# Notebook: Antibody Fv Replacements against a Bacterial SET-Domain Protein

The target was a SET domain-containing protein-lysine N-methyltransferase from Bacteroidota, and the binder was an antibody Fv with a heavy chain (HC) and a light chain (LC).

Target sequence: MLHVPGLYIAPVREKGRGVFCGHDLQPGDTIELCPLLFIPGHQLPTIHQTVFHDYYFLWPGPQGAACIALGYGSLYNHDRDPNAEVIMDTEAGMLEIRCLQTISAGNEILIDYTGGGAPEAPIWFQEV

Starting binder: VH: QVQLVQSGAEVKKPGASVKVSCKASGYNFLYLLSHWVRQAPGQGLEYMGWIFPYEGQTNYAQKFQGRVTMTRDTSISTVYMEVRRLRSDDTAVYYCATGHKRIAVWGQGTLVTVSS VL: DIVMTQSPSSLSASVGDRVTITCRASQNVNNRLHWYQHEPGKAPKLLIYAASNLAGGVTSRFSGSGSGTDFTLTISTLQPEDFATYYCLQMYGDLSTFGGGTKVDIK

Here is the predicted structure of the unmutated complex.
Amino acid sequence: MLHVPGLYIAPVREKGRGVFCGHDLQPGDTIELCPLLFIPGHQLPTIHQTVFHDYYFLWPGPQGAACIALGYGSLYNHDRDPNAEVIMDTEAGMLEIRCLQTISAGNEILIDYTGGGAPEAPIWFQEV
Amino acid sequence: QVQLVQSGAEVKKPGASVKVSCKASGYNFLYLLSHWVRQAPGQGLEYMGWIFPYEGQTNYAQKFQGRVTMTRDTSISTVYMEVRRLRSDDTAVYYCATGHKRIAVWGQGTLVTVSS
Amino acid sequence: DIVMTQSPSSLSASVGDRVTITCRASQNVNNRLHWYQHEPGKAPKLLIYAASNLAGGVTSRFSGSGSGTDFTLTISTLQPEDFATYYCLQMYGDLSTFGGGTKVDIK
């Protein structure tokens, strides 16, 4: 099973939709292991002209320049004070959503797209 | 630290060309767009176009089509912007800029003065 | 091209005032609208990205709102360092476009 039981999508005021869990989550829990659709580098300008602009991650591994995370992976919303983190397994070509802080059932699962406060850089290559 | 460092000020005559460089550091140069923006004296910011360094794809605002060329040298993480057939109204400060899905980091600017 | 209409083009205000600046896009740009502060002699500075997100290191006196075609930048309590020119930028289209700018001057 690639994710915890009870993940679901629900409306979020002013954000459209978000990812939630029907059960409590604890720090260190693997919320989801996301398979990836890899995007070759030359396609990135084209992706910027599509809805996928808002959902792709830049990828540091050799499989592609960027990716769409399957399952719920590309649907988690951003917050500067996240309760979950994105971990990129470049050997396996997989993306993990891991719980950072206790998340009570029904609270939104939030990640930091920017690596903690630098909005101009992707998470993984701003932090060495 | 994400940083963009531009070449120095230039003075040119009408009809000449200018090529401004912008050296990038602190981020994955290949996978972020590099944007060019200018500001003429007393005017607002004007978007010129972008280059994607991965394969050198470009897109230019219509006003600059045919006069502007953007190129890159990936071995030194540098982009270039060239304006040909300069006119006096091309006098401006020229900026390179970048960011992930947005413009967040700017070069210091390069003043290009076009005068007879 | 997506045309950004920014209002007002200039305004005079006193320290402590609440200032509101608007941008209207000629077509839907979703939330791909960003706000910049520009002082003469300096590079522009990102204030707000994606309509409402405060950029790192930017004081909470600045806030942004809106989506689609109508966007607002608000300075809640104007300070001496806030006298500058402000620009909106859409990054939805194939090419980005700036608004015409709003110069905020001391009254």

Residues were numbered sequentially along each chain as shown. Every structure and every verdict on binding here came from computation; nothing was measured at the bench.

The modelled site combined a greasy, histidine-bearing helical surface (Leu44, Pro45, His48, His53) with loops around Tyr56, Leu58, Arg80 and Gly115 to Glu120. In the starting model, HC Phe52 lay against target Leu44 and Pro45, and HC Leu33 against His48. HC Lys101 hydrogen-bonded to the backbone of His53 and Tyr56, while LC Arg32 formed a salt bridge with Asp54.

## 1. LC Ser52 to Leu

This replacement in CDR-L2 was predicted to be advantageous, and the mutant became the incumbent. Ser52 had no steady target contact; Leu52 grazed target Glu14, and the binder's pose shifted. So slight a contact does not explain the gain.

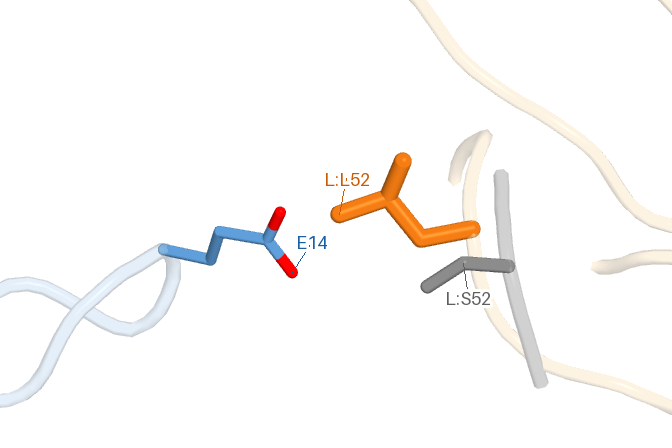
LC Ser52 to Leu beside target Glu14, with the old side chain gray, the new one orange and the target blue. Only one of the repeated predictions is pictured each time, with dashes for its possible hydrogen bonds; the text counts only contacts that most of the models share.

## 2. HC Tyr27 to Phe

Removing the hydroxyl from this CDR-H1 residue was predicted to be severely damaging, so the incumbent stayed. Tyr27 had made no steady target contact, and the mutant's binding pose could not be modelled with confidence. The contacts therefore offer no explanation.

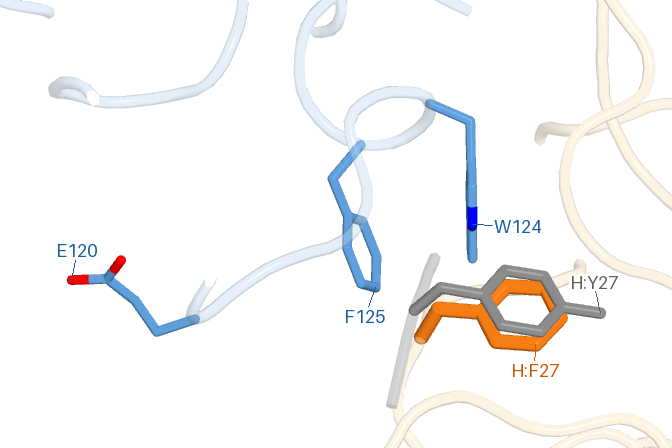
HC Tyr27 to Phe, with target Glu120, Trp124 and Phe125.

## 3. HC Leu33 to Val with LC Leu52 to Met

The pair, one replacement in CDR-H1 and one in CDR-L2, was predicted to be severely damaging and was dropped. HC Leu33 had brushed target His48, a contact Val33 lost, perhaps because valine is shorter. LC Met52 moved from Glu14 to a fuller contact with Lys15. HC His100 also gained a hydrogen bond to Tyr56 and contact with Ile123, yet the mutant fell well behind. The two effects cannot be separated.

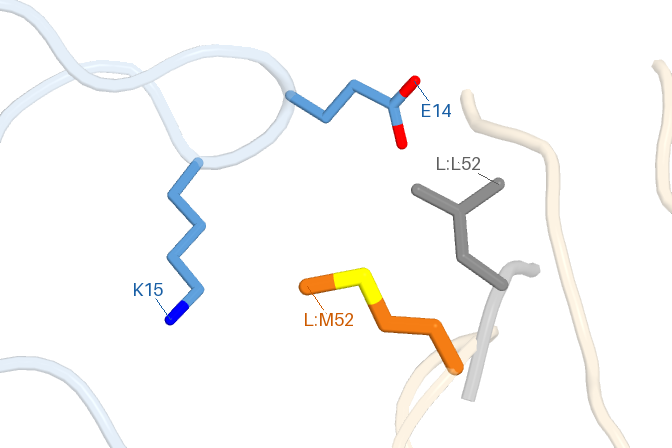
LC Leu52 to Met, with target Glu14 and Lys15.

## 4. LC Leu54 to Val

At this CDR-L2 position the replacement was predicted to be tolerated, about level with the incumbent, which was kept. Leu54 had no steady target contact, and Val54 only skimmed Arg80. Exchanging one aliphatic side chain for another probably mattered little at so lightly used a position.

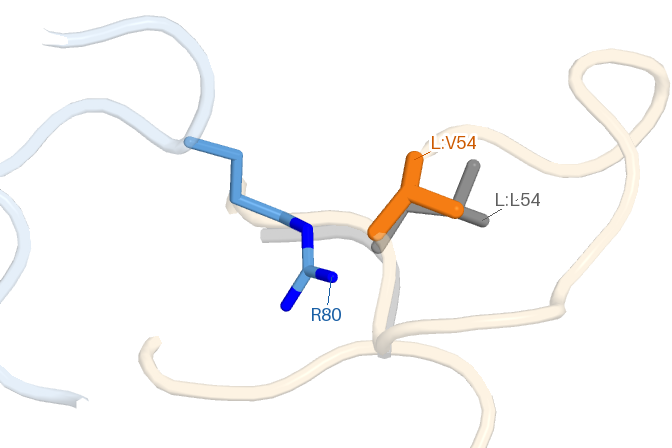
LC Leu54 to Val, with target Arg80.

## 5. LC Gly56 to Glu

Glutamate at this CDR-L2 position was predicted to be damaging, and the incumbent stood. Gly56 had lightly touched target Arg80. Opposite charges might have been expected to attract, but Glu56 made no steady contact and the pose shifted. Adding a bulky, charged side chain where there had been none may have disturbed the fit.

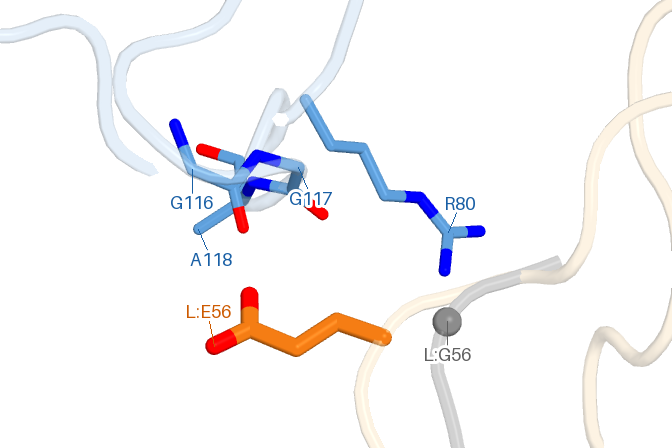
LC Gly56 to Glu, with target Arg80, Gly116, Gly117 and Ala118.

## 6. HC Tyr27 to Phe with HC Leu33 to Phe

Together, these CDR-H1 replacements were predicted to be advantageous, and the mutant became the new incumbent. Phe27 still had no steady target contact. Phe33 settled against Pro45 and His48, where Leu33 had only brushed His48, and the pose shifted. The broader aromatic ring plausibly covered this surface better. Phe27 had failed beside Leu33, so its effect appeared to depend on context, and the pair's gain cannot be divided between its members.

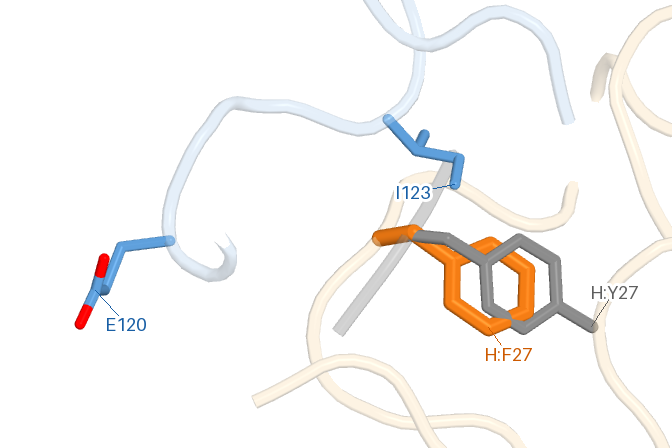
HC Tyr27 to Phe, with target Glu120 and Ile123.

## 7. HC Phe52 to Asp with LC Asp94 to Phe

This pair, in CDR-H2 and CDR-L3, was predicted to be severely damaging; the incumbent remained. HC Phe52 had rested on target Leu44 and Pro45, whereas Asp52 merely grazed Gly41. LC Asp94 had hydrogen-bonded to Gln49, and Phe94 lay against Pro45 instead. The pose shifted, costing HC Tyr31 its contact with Ala65 and HC Tyr54 its contact with His42. A small, charged aspartate was probably a poor substitute for phenylalanine on a greasy patch, though the share due to each replacement is unknown.

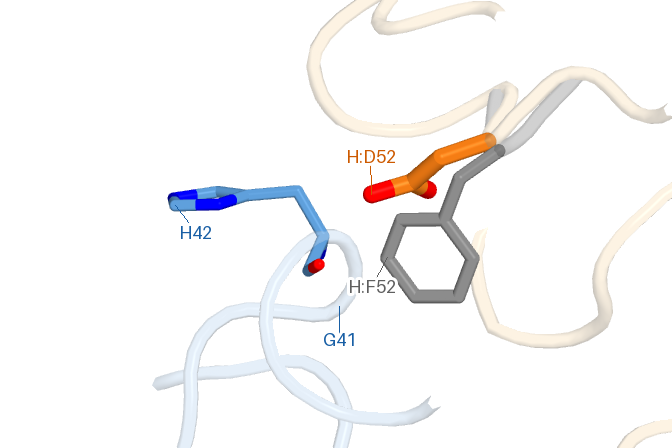
HC Phe52 to Asp, with the old binder laid onto the new pose, near target Gly41 and His42.

## 8. HC His100 to Leu with LC Gly56 to Gln

The combination, spanning CDR-H3 and CDR-L2, was predicted to be severely damaging and was not carried forward. HC Leu100 kept the contacts of His100 with target Tyr56 and Leu58 and added His48. LC Gln56 still only touched Arg80. Elsewhere, however, HC Lys101 lost its packing against His53 and Tyr56, and LC Arg32 lost its hydrogen bond to the backbone of His48. Those losses may have outweighed the new contacts, including HC Gln57 on Pro45. Neither replacement can be blamed alone.

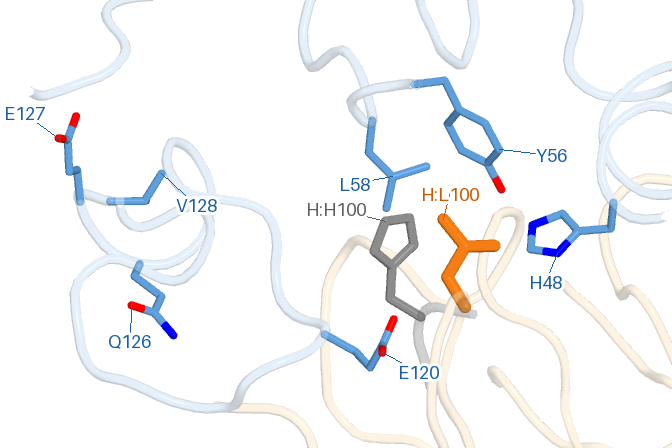
HC His100 to Leu, with target His48, Tyr56, Leu58, Glu120, Gln126, Glu127 and Val128.

## 9. HC Tyr54 to Asn with HC His100 to Phe

Changing CDR-H2 and CDR-H3 together was predicted to be severely damaging, leaving the incumbent in place. Tyr54 had covered target Gly41 and His42, and His100 had covered Tyr56 and Leu58. The model gave no trustworthy placement for the mutant, so its new contacts cannot be read, nor the two effects separated.

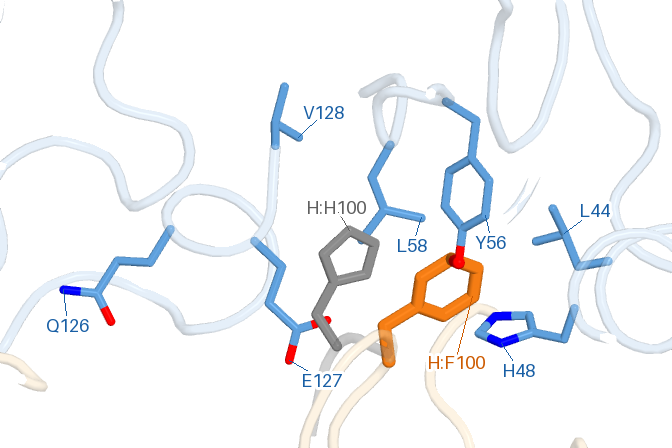
HC His100 to Phe, with target Leu44, His48, Tyr56, Leu58, Gln126, Glu127 and Val128.

## 10. LC Met91 to Glu

Here, in CDR-L3, glutamate was predicted to be advantageous, and the mutant became the incumbent. Met91 had no steady target contact; Glu91 hydrogen-bonded to His53. An acidic side chain plausibly suited the polar histidine better than methionine did. The shifted pose also brought HC Val2 onto Glu120, HC Gln57 onto Pro45 and HC His100 onto Tyr113, while LC Arg32 lost a hydrogen bond to the backbone of Thr50.

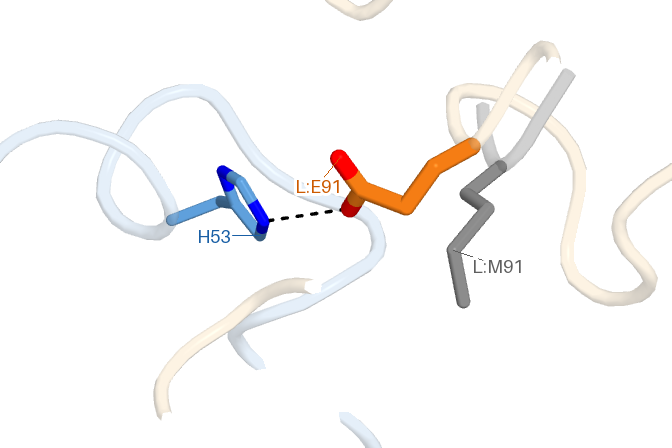
LC Met91 to Glu, with target His53.

## 11. LC Leu54 to Trp

Even this large aromatic in CDR-L2 was predicted to be tolerated, with no clear change from the incumbent, which was retained. Leu54 and Trp54 both lay against target Arg80. HC Glu55 lost its contact with His42, and HC Gln57 its contact with Pro45, evidently without a clear predicted cost.

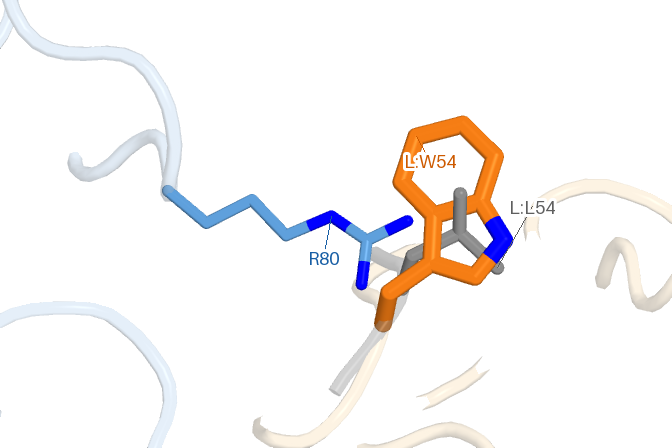
LC Leu54 to Trp, with target Arg80.

## 12. LC Asp94 to Asn

Neutralizing this CDR-L3 side chain was predicted to be tolerated, again roughly level with the incumbent, which stayed. Asp94 had rested against target Gln49. Asn94 did the same and added a hydrogen bond from its own backbone. The negative charge was probably not essential here. LC Glu91 also gained packing against His53.

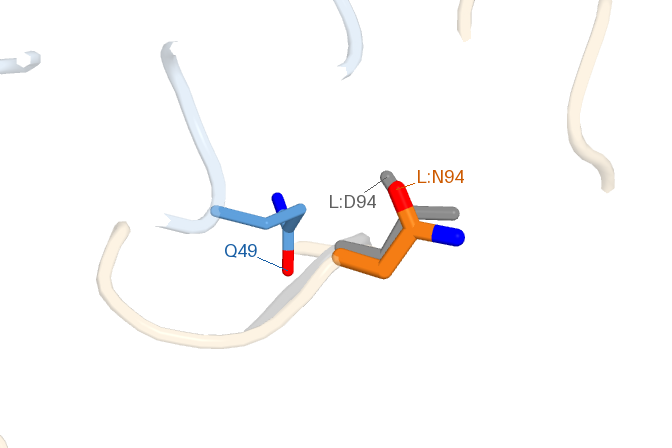
LC Asp94 to Asn, with target Gln49.

## 13. HC Gly26 to Asn with HC Phe33 to Trp

These two CDR-H1 replacements were predicted to be damaging as a pair, and the incumbent was kept. Asn26 grazed target Phe125. Trp33 held Pro45 and His48 and also reached Leu44, so contact at position 33 grew. But the pose shifted, and HC Val2, Gln57 and His100 lost their respective contacts with Glu120, Pro45 and Tyr113. Tryptophan's extra bulk may have been hard to accommodate, although Asn26 could have contributed.

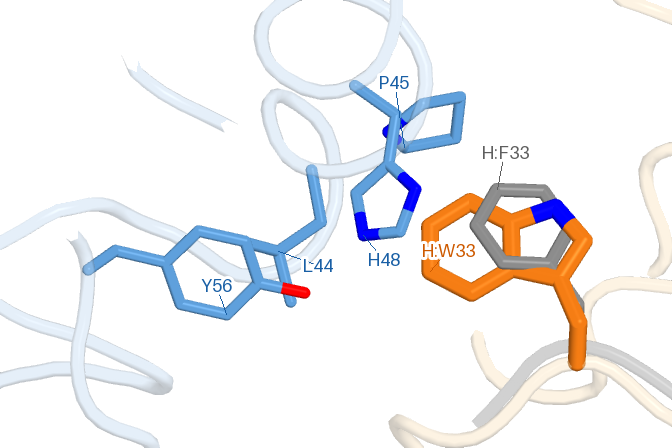
HC Phe33 to Trp, with target Leu44, Pro45, His48 and Tyr56.

## 14. HC Phe33 to Leu

Restoring leucine at this CDR-H1 position was predicted to be damaging, and the incumbent held. Phe33 had lain against target Pro45 and His48; Leu33 only skimmed His48. HC Trp50 picked up Pro45, but HC Lys101 lost its packing on His48, and the contacts of HC Val2 and Gln57 with Glu120 and Pro45 disappeared. Leucine's smaller, non-aromatic side chain probably covered the patch less well.

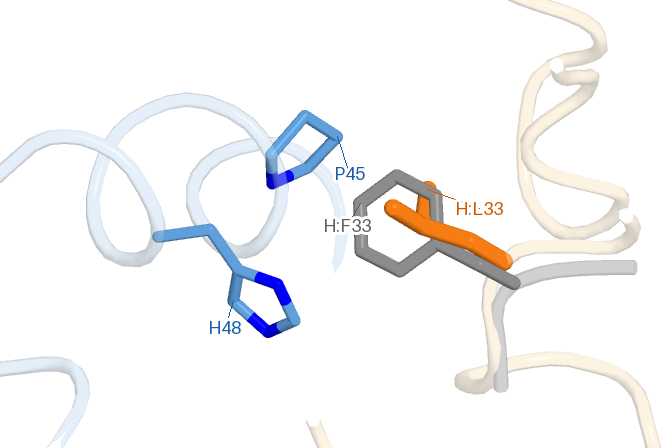
HC Phe33 to Leu, with target Pro45 and His48.

## 15. HC Leu32 to Met with HC Tyr54 to Phe

The pair, in CDR-H1 and CDR-H2, was predicted to be damaging and was set aside. Leu32 had lightly touched target Leu58 and Pro119; Met32 touched Leu58, Glu120, Ala121 and Pro122 just as lightly. Phe54 kept Tyr54's contacts with Gly41 and His42. The pose shifted, HC Glu55 lost His42, and HC His100 exchanged Tyr113 for Pro122. These contacts do not show which replacement did the harm.

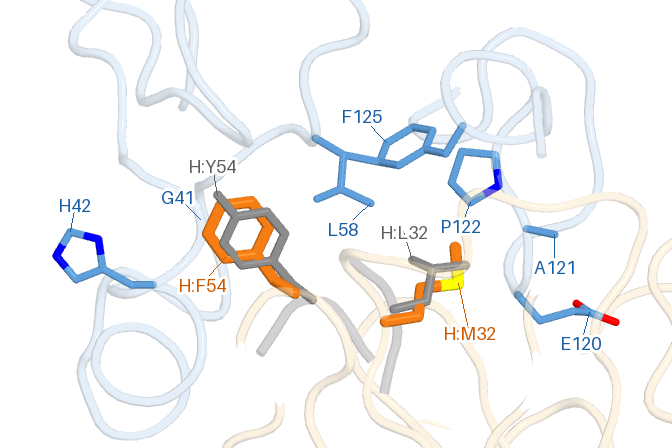
HC Leu32 to Met and Tyr54 to Phe, with target Gly41, His42, Leu58, Glu120, Ala121, Pro122 and Phe125.

## 16. HC Phe27 to His

Histidine at this CDR-H1 position was predicted to be damaging, so the incumbent was unchanged. Phe27 had rested on target Pro119, while His27 turned to Phe125. The pose shifted, and HC Val2, Gln57 and His100 lost Glu120, Pro45 and Tyr113. Histidine's greater polarity may have made it a weaker partner for the proline surface.

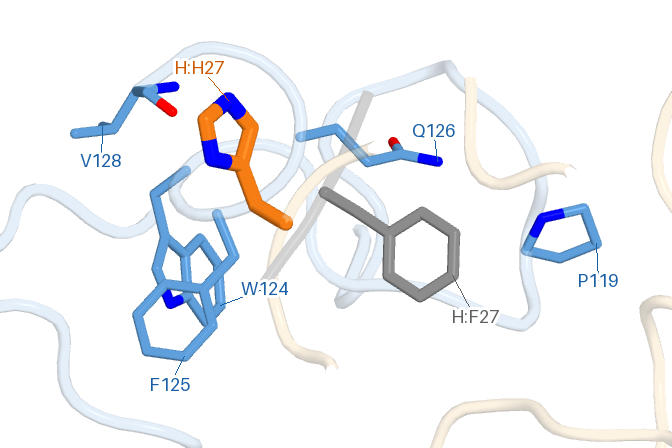
HC Phe27 to His, with target Pro119, Trp124, Phe125, Gln126 and Val128.

## The final design

The overall best was the mutant from trial 10. It carried HC Tyr27 to Phe, HC Leu33 to Phe, LC Ser52 to Leu and LC Met91 to Glu. It was predicted to be far better than the start, with a confidently modelled interface.

Final binder: VH: QVQLVQSGAEVKKPGASVKVSCKASGFNFLYLFSHWVRQAPGQGLEYMGWIFPYEGQTNYAQKFQGRVTMTRDTSISTVYMEVRRLRSDDTAVYYCATGHKRIAVWGQGTLVTVSS VL: DIVMTQSPSSLSASVGDRVTITCRASQNVNNRLHWYQHEPGKAPKLLIYAALNLAGGVTSRFSGSGSGTDFTLTISTLQPEDFATYYCLQEYGDLSTFGGGTKVDIK

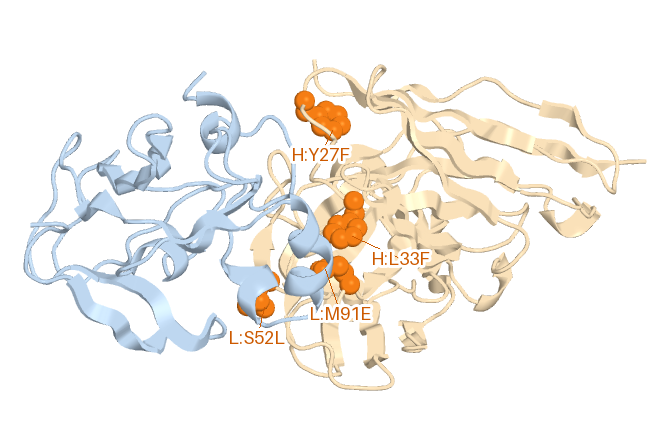
The whole final complex, with the target pale blue, the binder pale orange and the side chains that differ from the start as orange spheres.

## What this target wants from a binder

The predictions favored a fitted aromatic surface over the target's Leu44, Pro45 and His48. HC Phe33 was central: leucine was worse when tested alone, and valine and tryptophan fared poorly in pairs. Phenylalanine at HC 52 suited the same patch, and aspartate there looked unwise, though it was tested only with a second replacement. HC Phe27 outperformed histidine in the final background, but had failed earlier beside Leu33.

Polar side chains earned their place near His53. LC Glu91 paired with it, and HC Lys101, never varied, reached the backbone of His53 and Tyr56. HC His100 was best left alone on present evidence, since leucine and phenylalanine failed there, though only in pairs.

The LC edge was uneven. Leucine was favored over serine at LC 52, and LC 54 accepted valine or tryptophan. LC 94 accepted asparagine, while glycine was preferred to glutamate at LC 56. Above all, the predictions warned against judging a replacement by added contacts alone: several mutants gained some and still ranked lower.